The starting design was a 65-residue minibinder against PqqD, the peptide chaperone of pyrroloquinoline quinone biosynthesis from Paracoccus.

Target sequence: MTDAQTLKLDPHAVPWLPRGVRLAEDKVRGMRVLLGPERAMQLDEVGDAILTSLDGRRSVAQIAGDLGARFGAPPAEVLPDVSEFLSGLIERRLVFTTPDKPWT

Starting design: KNDFGGEIFVAYKDENGNQQELTFKELKKMYKEKGEAGKKELKEKFKDNEEFFEFIIEDIEEQLQ

Computed backbone of the complex, before any changes:
Amino acid sequence: MTDAQTLKLDPHAVPWLPRGVRLAEDKVRGMRVLLGPERAMQLDEVGDAILTSLDGRRSVAQIAGDLGARFGAPPAEVLPDVSEFLSGLIERRLVFTTPDKPWT
Amino acid sequence: KNDFGGEIFVAYKDENGNQQELTFKELKKMYKEKGEAGKKELKEKFKDNEEFFEFIIEDIEEQLQ
Repeated sequence: MTDAQTLKLDPHAVPWLPRGVRLAEDKVRGMRVLLGPERAMQLDEVGDAILTSLDGRRSVAQIAGDLGARFGAPPAEVLPDVSEFLSGLIERRLVFTTPDKPWT
Repeated sequence: KNDFGGEIFVAYKDENGNQQELTFKELKKMYKEKGEAGKKELKEKFKDNEEFFEFIIEDIEEQLQ
């Protein structure tokens, strides 16, 4: 058993960015940013890659698999990192999951 | 640490190449008060940060509906 039992997010859930939450590049400051209503979060390379993968159609597990294949890393090593990152954003209401709370 | 409680500061480079910033509240106020010509002027001001600016403007426009 890998870290699946310690995952903070159901790997079958489909994550998405709710209305008013967007990715953007701040070219003057040289950073990628997750924009919410009147607030922003600076993203590192890993966070940017995860959030760029959100399309409202793939599950957390599928995203982890796709990122792993793309970057040459095993999905089992990627999945816990993706799950922890997204769960933090879900707590802050910057990411939603289907079927949990798809409304708003 | 991620600090999503902070105010958005929208950066641009002025005519001398110096980094300048406006808060979300300042930009919203300017955007609300300007006509179409003034909005085009704001877009030019943020030309070096166009993608970021456009996303911020979309947020402002949703709030003004």

The binder's N-terminal loop lay against target Arg39, Ala40 and Met41, and its two strands met target Val28 and Arg29. Its third helix covered target Leu35, while its first helix touched target Glu38. All structures and effects on binding described here were computed, not measured. Each step mutated the binder's parent sequence, meaning the best design up to that point.

## Step 1: Asn49Thr, Phe52His, Glu58Trp

Binder Asn49 hydrogen-bonded to target Asp26 and the Lys27 backbone, and binder Phe52 rested on target Asp26, Val33 and Leu35. Binder Glu58 had no stable contact. When the three mutations were modeled, the complex was destabilized. The binder could not be placed reliably, so no particular contact could be blamed.

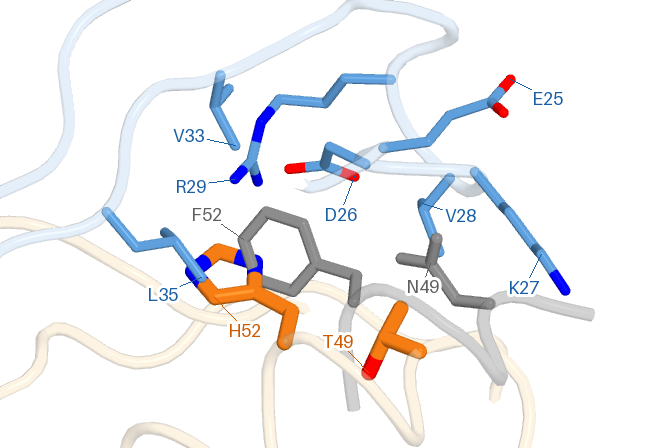
Phe52His and Asn49Thr are shown near target Glu25 to Arg29, Val33 and Leu35, with old side chains gray, new ones orange and target residues blue. Dashes in these pictures mark polar contacts in a single prediction; some don't hold up in repeat predictions, and the text doesn't count them.

## Step 2: Gly5Trp

Gly5, in the binder's N-terminal loop, made no consistent contact. Versus the parent sequence, Gly5Trp was predicted to bind better, and it was carried forward. The tryptophan only grazed target Arg29 and Ala40, so the benefit may have been indirect. Binder Phe52 gained contact with target Ala24 and binder Gln63 hydrogen-bonded to target Glu38, although binder Glu21 lost its salt bridge to target Arg29.

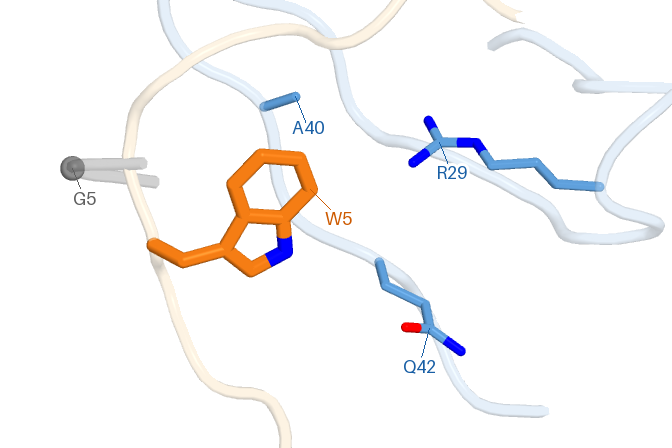
Gly5Trp is shown near target Arg29, Ala40 and Gln42, with the old binder laid onto the new pose.

## Step 3: Phe4Tyr

In the same loop, Phe4 sat against target Arg39, Ala40, Met41 and Leu94. Carrying Phe4Tyr, the modeled complex appeared about as stable as before, and the parent sequence was kept. The tyrosine merely brushed target Ala40 and Met41, and the contacts did not explain why that cost so little.

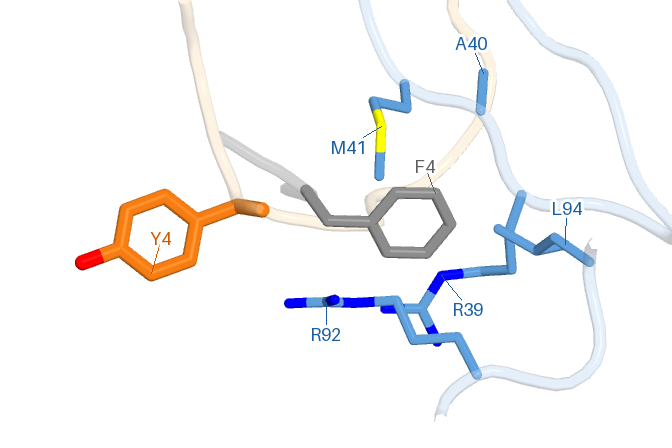
Phe4Tyr is shown with target Arg39, Ala40, Met41, Arg92 and Leu94.

## Step 4: Tyr12Phe, Gln63Phe

Tyr12, on the binder's first strand, lightly touched target Val28, and Gln63, on its third helix, hydrogen-bonded to target Glu38. Modeling both mutations gave a less stable complex with no dependable pose. Phenylalanine cannot make glutamine's hydrogen bond, which was one possible cause.

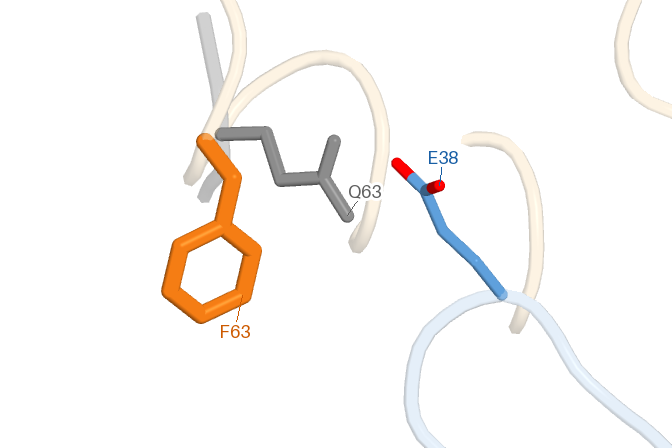
Gln63Phe is shown beside target Glu38.

## Step 5: Ala11His, Phe24Tyr, Gln63Arg

Ala11, on the binder's first strand, nestled against target Val28 and Arg29. Binder Phe24, on the first helix, and Gln63 both met target Glu38. Versus the parent sequence, this variant was predicted to bind worse. Its placement was too uncertain to read contacts from, though histidine may have been too bulky for the alanine's site.

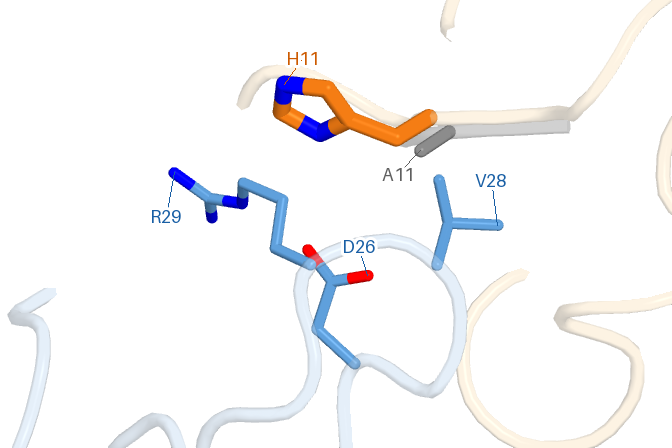
Ala11His is shown with target Asp26, Val28 and Arg29.

## Step 6: Lys1Ser, Phe52Ile, Phe55His

Binder Lys1 had no regular partner. On the third helix, Phe52 covered target Ala24, Asp26, Val33 and Leu35, and binder Phe55 covered target Arg22, Ala24 and Leu35. Carrying these mutations, the modeled complex appeared far more stable, and the variant became the parent sequence.

Binder Ser1 remained free, and Ile52 kept target Asp26 and Leu35. Binder His55 still touched target Leu35 and added hydrogen bonds to target Arg22 and the Gly36 backbone. Binder Ile8 and Glu51 also gained hydrogen bonds to the target backbone, at Glu38 and Glu25 respectively. A ring that both packs and hydrogen-bonds plausibly suited this partly polar surface, but none of the three mutations was tested alone.

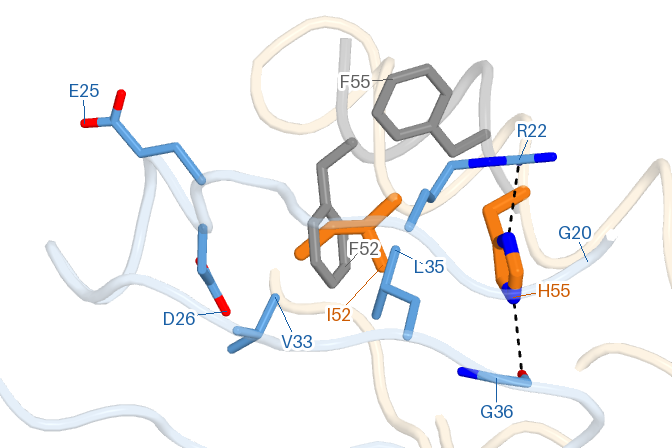
Phe52Ile and Phe55His are shown with target residues including Arg22, Asp26, Val33, Leu35 and Gly36.

## Step 7: Asp59Pro

Asp59, on the binder's third helix, hydrogen-bonded to the backbone of target Glu38. When Asp59Pro was modeled, the complex was destabilized. Proline made no lasting contact, and binder Gly6 and Glu51 lost hydrogen bonds to the target backbone. Losing the aspartate's bond probably hurt, and proline may also have strained the helix.

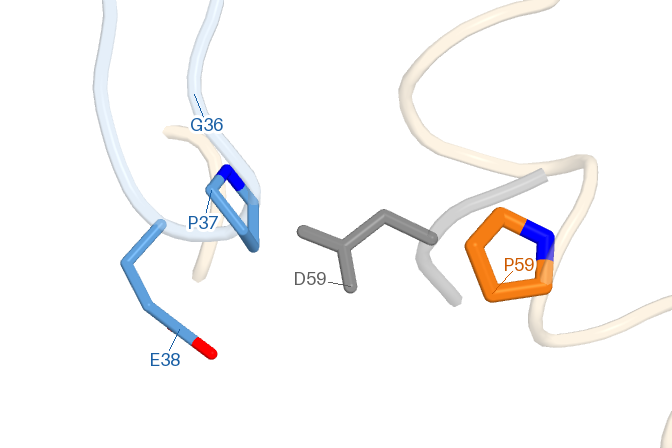
Asp59Pro is shown with target Gly36, Pro37 and Glu38.

## Step 8: Phe4Asp, Phe9Thr, Asp59Leu

Binder Phe4 now only skimmed target Ala40, Met41 and Gln42, binder Phe9 leaned on target Arg29, and binder Asp59 held the target Glu38 backbone. Versus the parent sequence, the variant was expected to bind worse. Binder Asp4 kept the light contacts and Thr9 hydrogen-bonded to target Arg29, but binder Leu59 just grazed target Gly36. As with proline, the missing hydrogen bond at position 59 was a likely contributor.

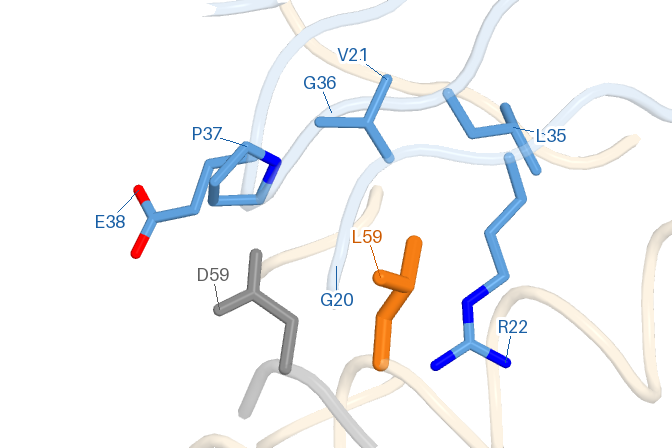
Asp59Leu is shown with target Gly20 to Arg22 and Leu35 to Glu38.

## Step 9: Phe4Lys, Ala11Thr, Gln63Phe

Binder Phe4 lay loosely over target Ala40 to Gln42, binder Ala11 met target Val28 and Arg29, and binder Gln63 bonded to target Glu38. Carrying these mutations, the computed complex appeared far less stable. Binder Thr11 kept alanine's partners, but Lys4 and Phe63 found none, and Gly6 and Ile8 lost their backbone bonds to the target. Loosening both ends of the binder at once may have caused the large drop.

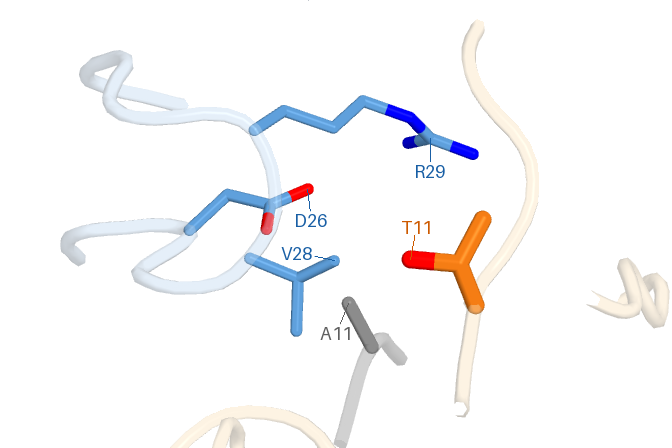
Ala11Thr is shown with target Asp26, Val28 and Arg29.

## Step 10: Ala11Lys, Glu51Asp

Binder Ala11 faced target Val28 and Arg29, while Glu51, on the binder's third helix, touched target Ala24 and bonded to the Glu25 backbone. When the pair was modeled, the complex was strongly destabilized. Binder Lys11 put a positive charge beside target Arg29, and binder Asp51 traded the old contacts for a salt bridge and backbone bond to target Arg22. Charge repulsion and the lost glutamate contacts could both have contributed.

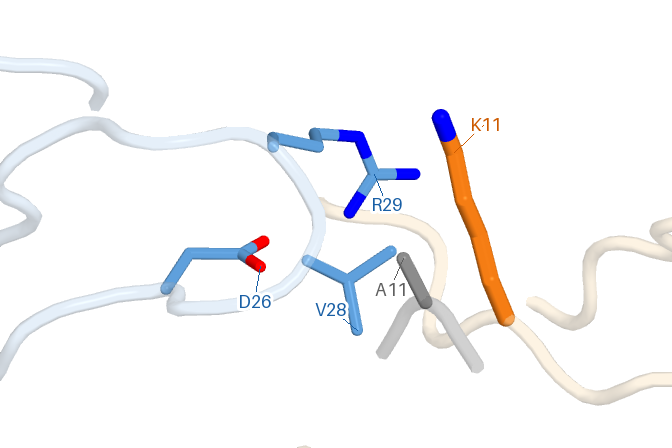
Ala11Lys is shown with target Asp26, Val28 and Arg29.

## Step 11: Ala11Val, Phe24His

Binder Ala11 adjoined target Val28 and Arg29, and binder Phe24 rested on target Glu38. Versus the parent sequence, predicted binding was weaker. Both new residues kept those partners, but binder His55 lost its packing against target Gly36, and binder Asp59 its bond to target Glu38. The branched valine may have nudged the binder, although the histidine could equally have been responsible.

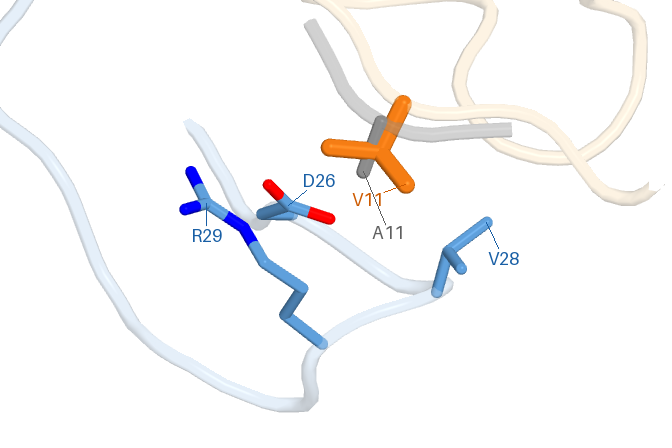
Ala11Val is shown with target Asp26, Val28 and Arg29.

## Step 12: Phe4Ile, Phe24Ile, Asn49Tyr

Binder Phe4 brushed target Ala40 to Gln42, and binder Phe24 touched target Glu38. Asn49, in the loop before the binder's third helix, bonded to target Asp26 and the Lys27 backbone. Carrying all three mutations, the modeled complex appeared far less stable.

The binder shifted: its Ile4 lost contact, its Trp5 lost much of its packing, and its Ile24 spread over target Glu38 to Ala40. Binder Tyr49 still touched target Asp26 and Val28 but lacked asparagine's hydrogen bonds, which may have helped fix the pose.

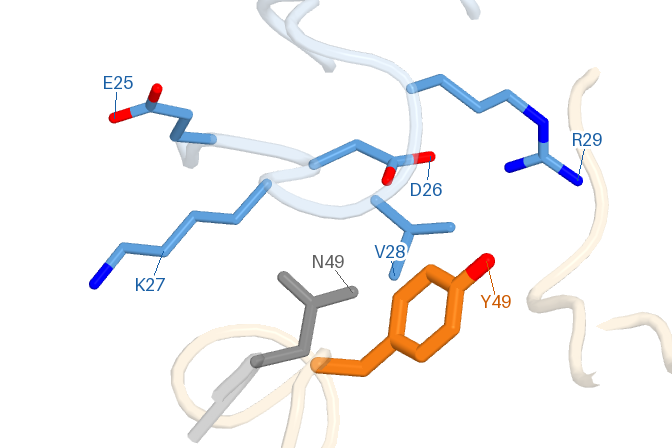
Asn49Tyr is shown with target Glu25 to Arg29.

## Step 13: Trp5Leu, Gly6Asp

In this parent sequence, Trp5 lay across target Arg39, Ala40, Met41, Arg92 and Leu94, and binder Gly6 paired backbone to backbone with target Ala40. When both mutations were modeled, the complex was destabilized. Binder Leu5 took over that backbone bond without reproducing the tryptophan's packing, and Asp6 made no steady contact. Lost aromatic surface or lost glycine flexibility could have explained the result.

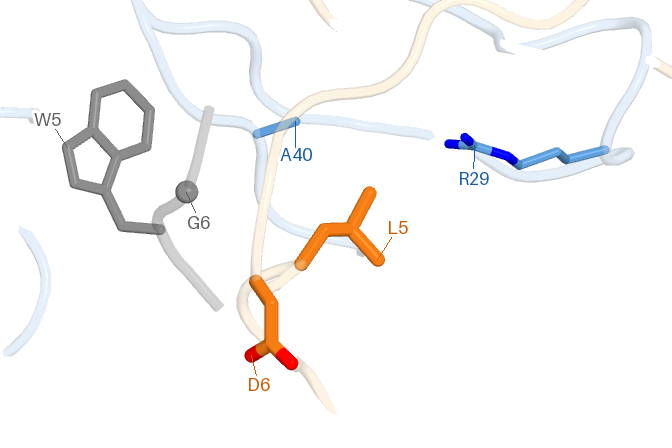
Trp5Leu and Gly6Asp are shown near target Arg29 and Ala40, with the old binder laid onto the new pose.

## Step 14: Trp5Gly, Val10Phe

Binder Trp5 covered target Arg39 to Met41, Arg92 and Leu94, whereas Val10, on the binder's first strand, had no consistent contact. Versus the parent sequence, this pair was predicted to bind better, and it was carried forward.

The pose shifted, and binder Phe10 settled on target Glu38, Arg39 and Ala40. Binder Gly6 and Ile8 gave up their earlier backbone bonds, but Gly5 and Gly6 now paired with the backbone of target Gln42. Binder Phe4 reached target Phe85 and Arg92. Since tryptophan had beaten glycine in step 2, glycine's value here probably depended on Phe10 and the rearranged loop.

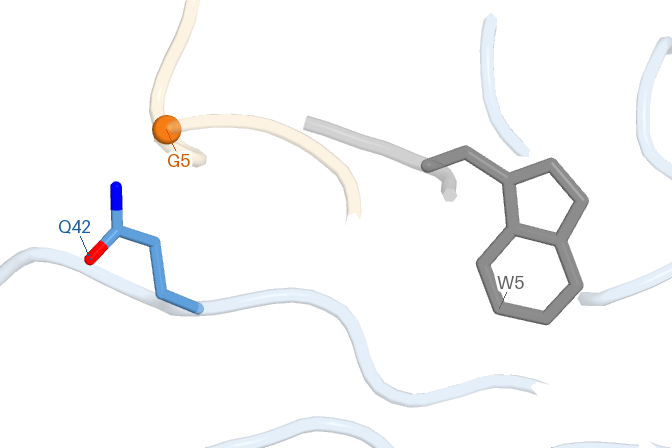
Trp5Gly is shown near target Gln42, with the old binder laid onto the new pose.

## Step 15: Gln19Leu, His55Glu

Gln19, on the binder's second strand, touched target Val28. Binder His55 lay on target Leu35 and Gly36, bonding to target Arg22 and the Gly36 backbone. Carrying both mutations, the modeled complex appeared far less stable.

Binder Leu19 scarcely reached target Val28, and binder Glu55 formed a salt bridge with target Arg22 but left Gly36. The binder moved, losing its backbone bonds to target Gln42. Charge pairing seemingly could not replace histidine's fit, though the leucine may have shared the blame.

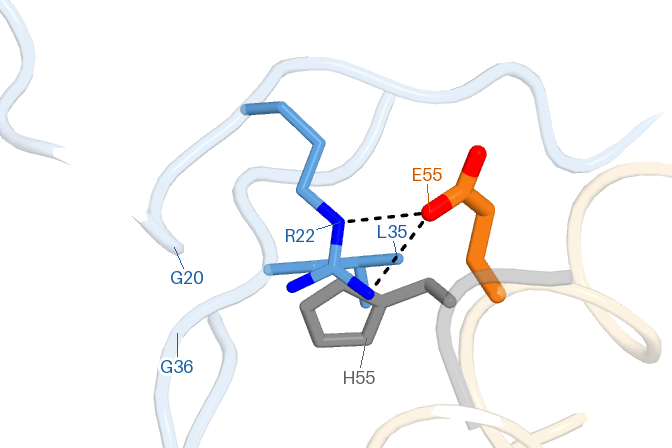
His55Glu is shown with target Gly20, Arg22, Leu35 and Gly36.

## Step 16: Asp3Lys

Asp3, in the binder's N-terminal loop, made glancing contact with target Asp44 and Phe85. When Asp3Lys was modeled, the complex was essentially unaffected, and the parent sequence stayed. Lysine made the same light contacts, suggesting that charge mattered little at this edge.

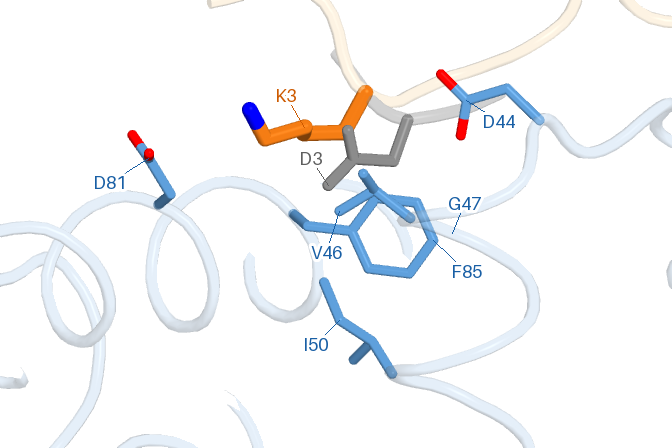
Asp3Lys is shown with target residues including Asp44, Asp81 and Phe85.

## Step 17: Asp3Lys, Gln63Glu

Binder Asp3 skimmed target Asp44 and Phe85, and binder Gln63 hydrogen-bonded to target Glu38. Versus the parent sequence, the pair was predicted to bind far worse. Binder Lys3 had no stable contact, while Glu63 set a negative charge beside target Glu38, which also lost contact with binder Phe10. Because Asp3Lys alone was neutral, Gln63Glu was the likely cause, presumably by replacing a hydrogen bond with repulsion.

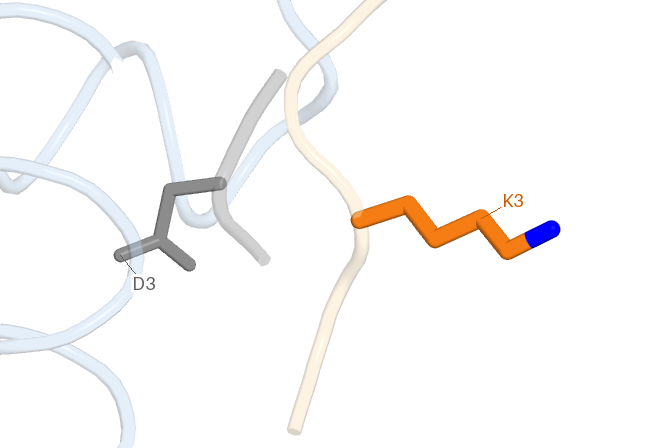
Asp3Lys is shown with the old binder laid onto the new pose and no target residue close enough to draw.

## The best design

The variant from step 14 ranked best overall: SNDFGGEIFFAYKDENGNQQELTFKELKKMYKEKGEAGKKELKEKFKDNEEIFEHIIEDIEEQLQ

It differed from the start by Lys1Ser, Val10Phe, Phe52Ile and Phe55His, with position 5 back at glycine. It was predicted to bind far better than the starting design, through a confidently modeled interface.

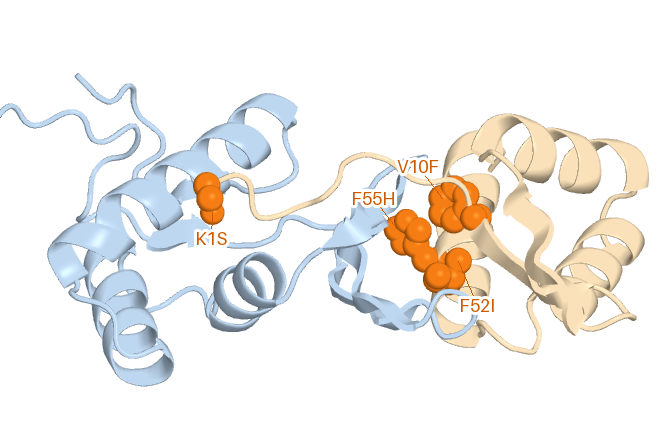
The final complex is shown with the target pale blue, the binder pale orange and the side chains that differ from the start as orange spheres.

## What this target wants from a binder

Along the binder's third helix, the predictions favored compact packing combined with hydrogen bonds. Isoleucine at 52 covered target Leu35, histidine at 55 bridged target Arg22 and Gly36, and aspartate at 59 and glutamine at 63 held target Glu38. Binder Asn49 and Glu51 secured target Ala24 to Val28. In the best design, binder Glu58 and Glu62 also formed salt bridges with target Arg22 and Arg19, respectively.

Near the binder's N-terminus, the favored arrangement had glycines at 5 and 6 pairing with the target Gln42 backbone. Phenylalanines flanked them, with position 4 on target Met41, Phe85, Leu89 and Arg92, and position 10 on target Glu38 to Ala40. A small alanine at 11 fitted against target Val28 and Arg29.

The clearest predicted liabilities were proline at binder position 59 and a negative charge at 63. Every variant that enlarged binder Ala11 or replaced binder Phe24 or Asn49 also ranked lower, but those mutations always came with others, so the case against each was less certain.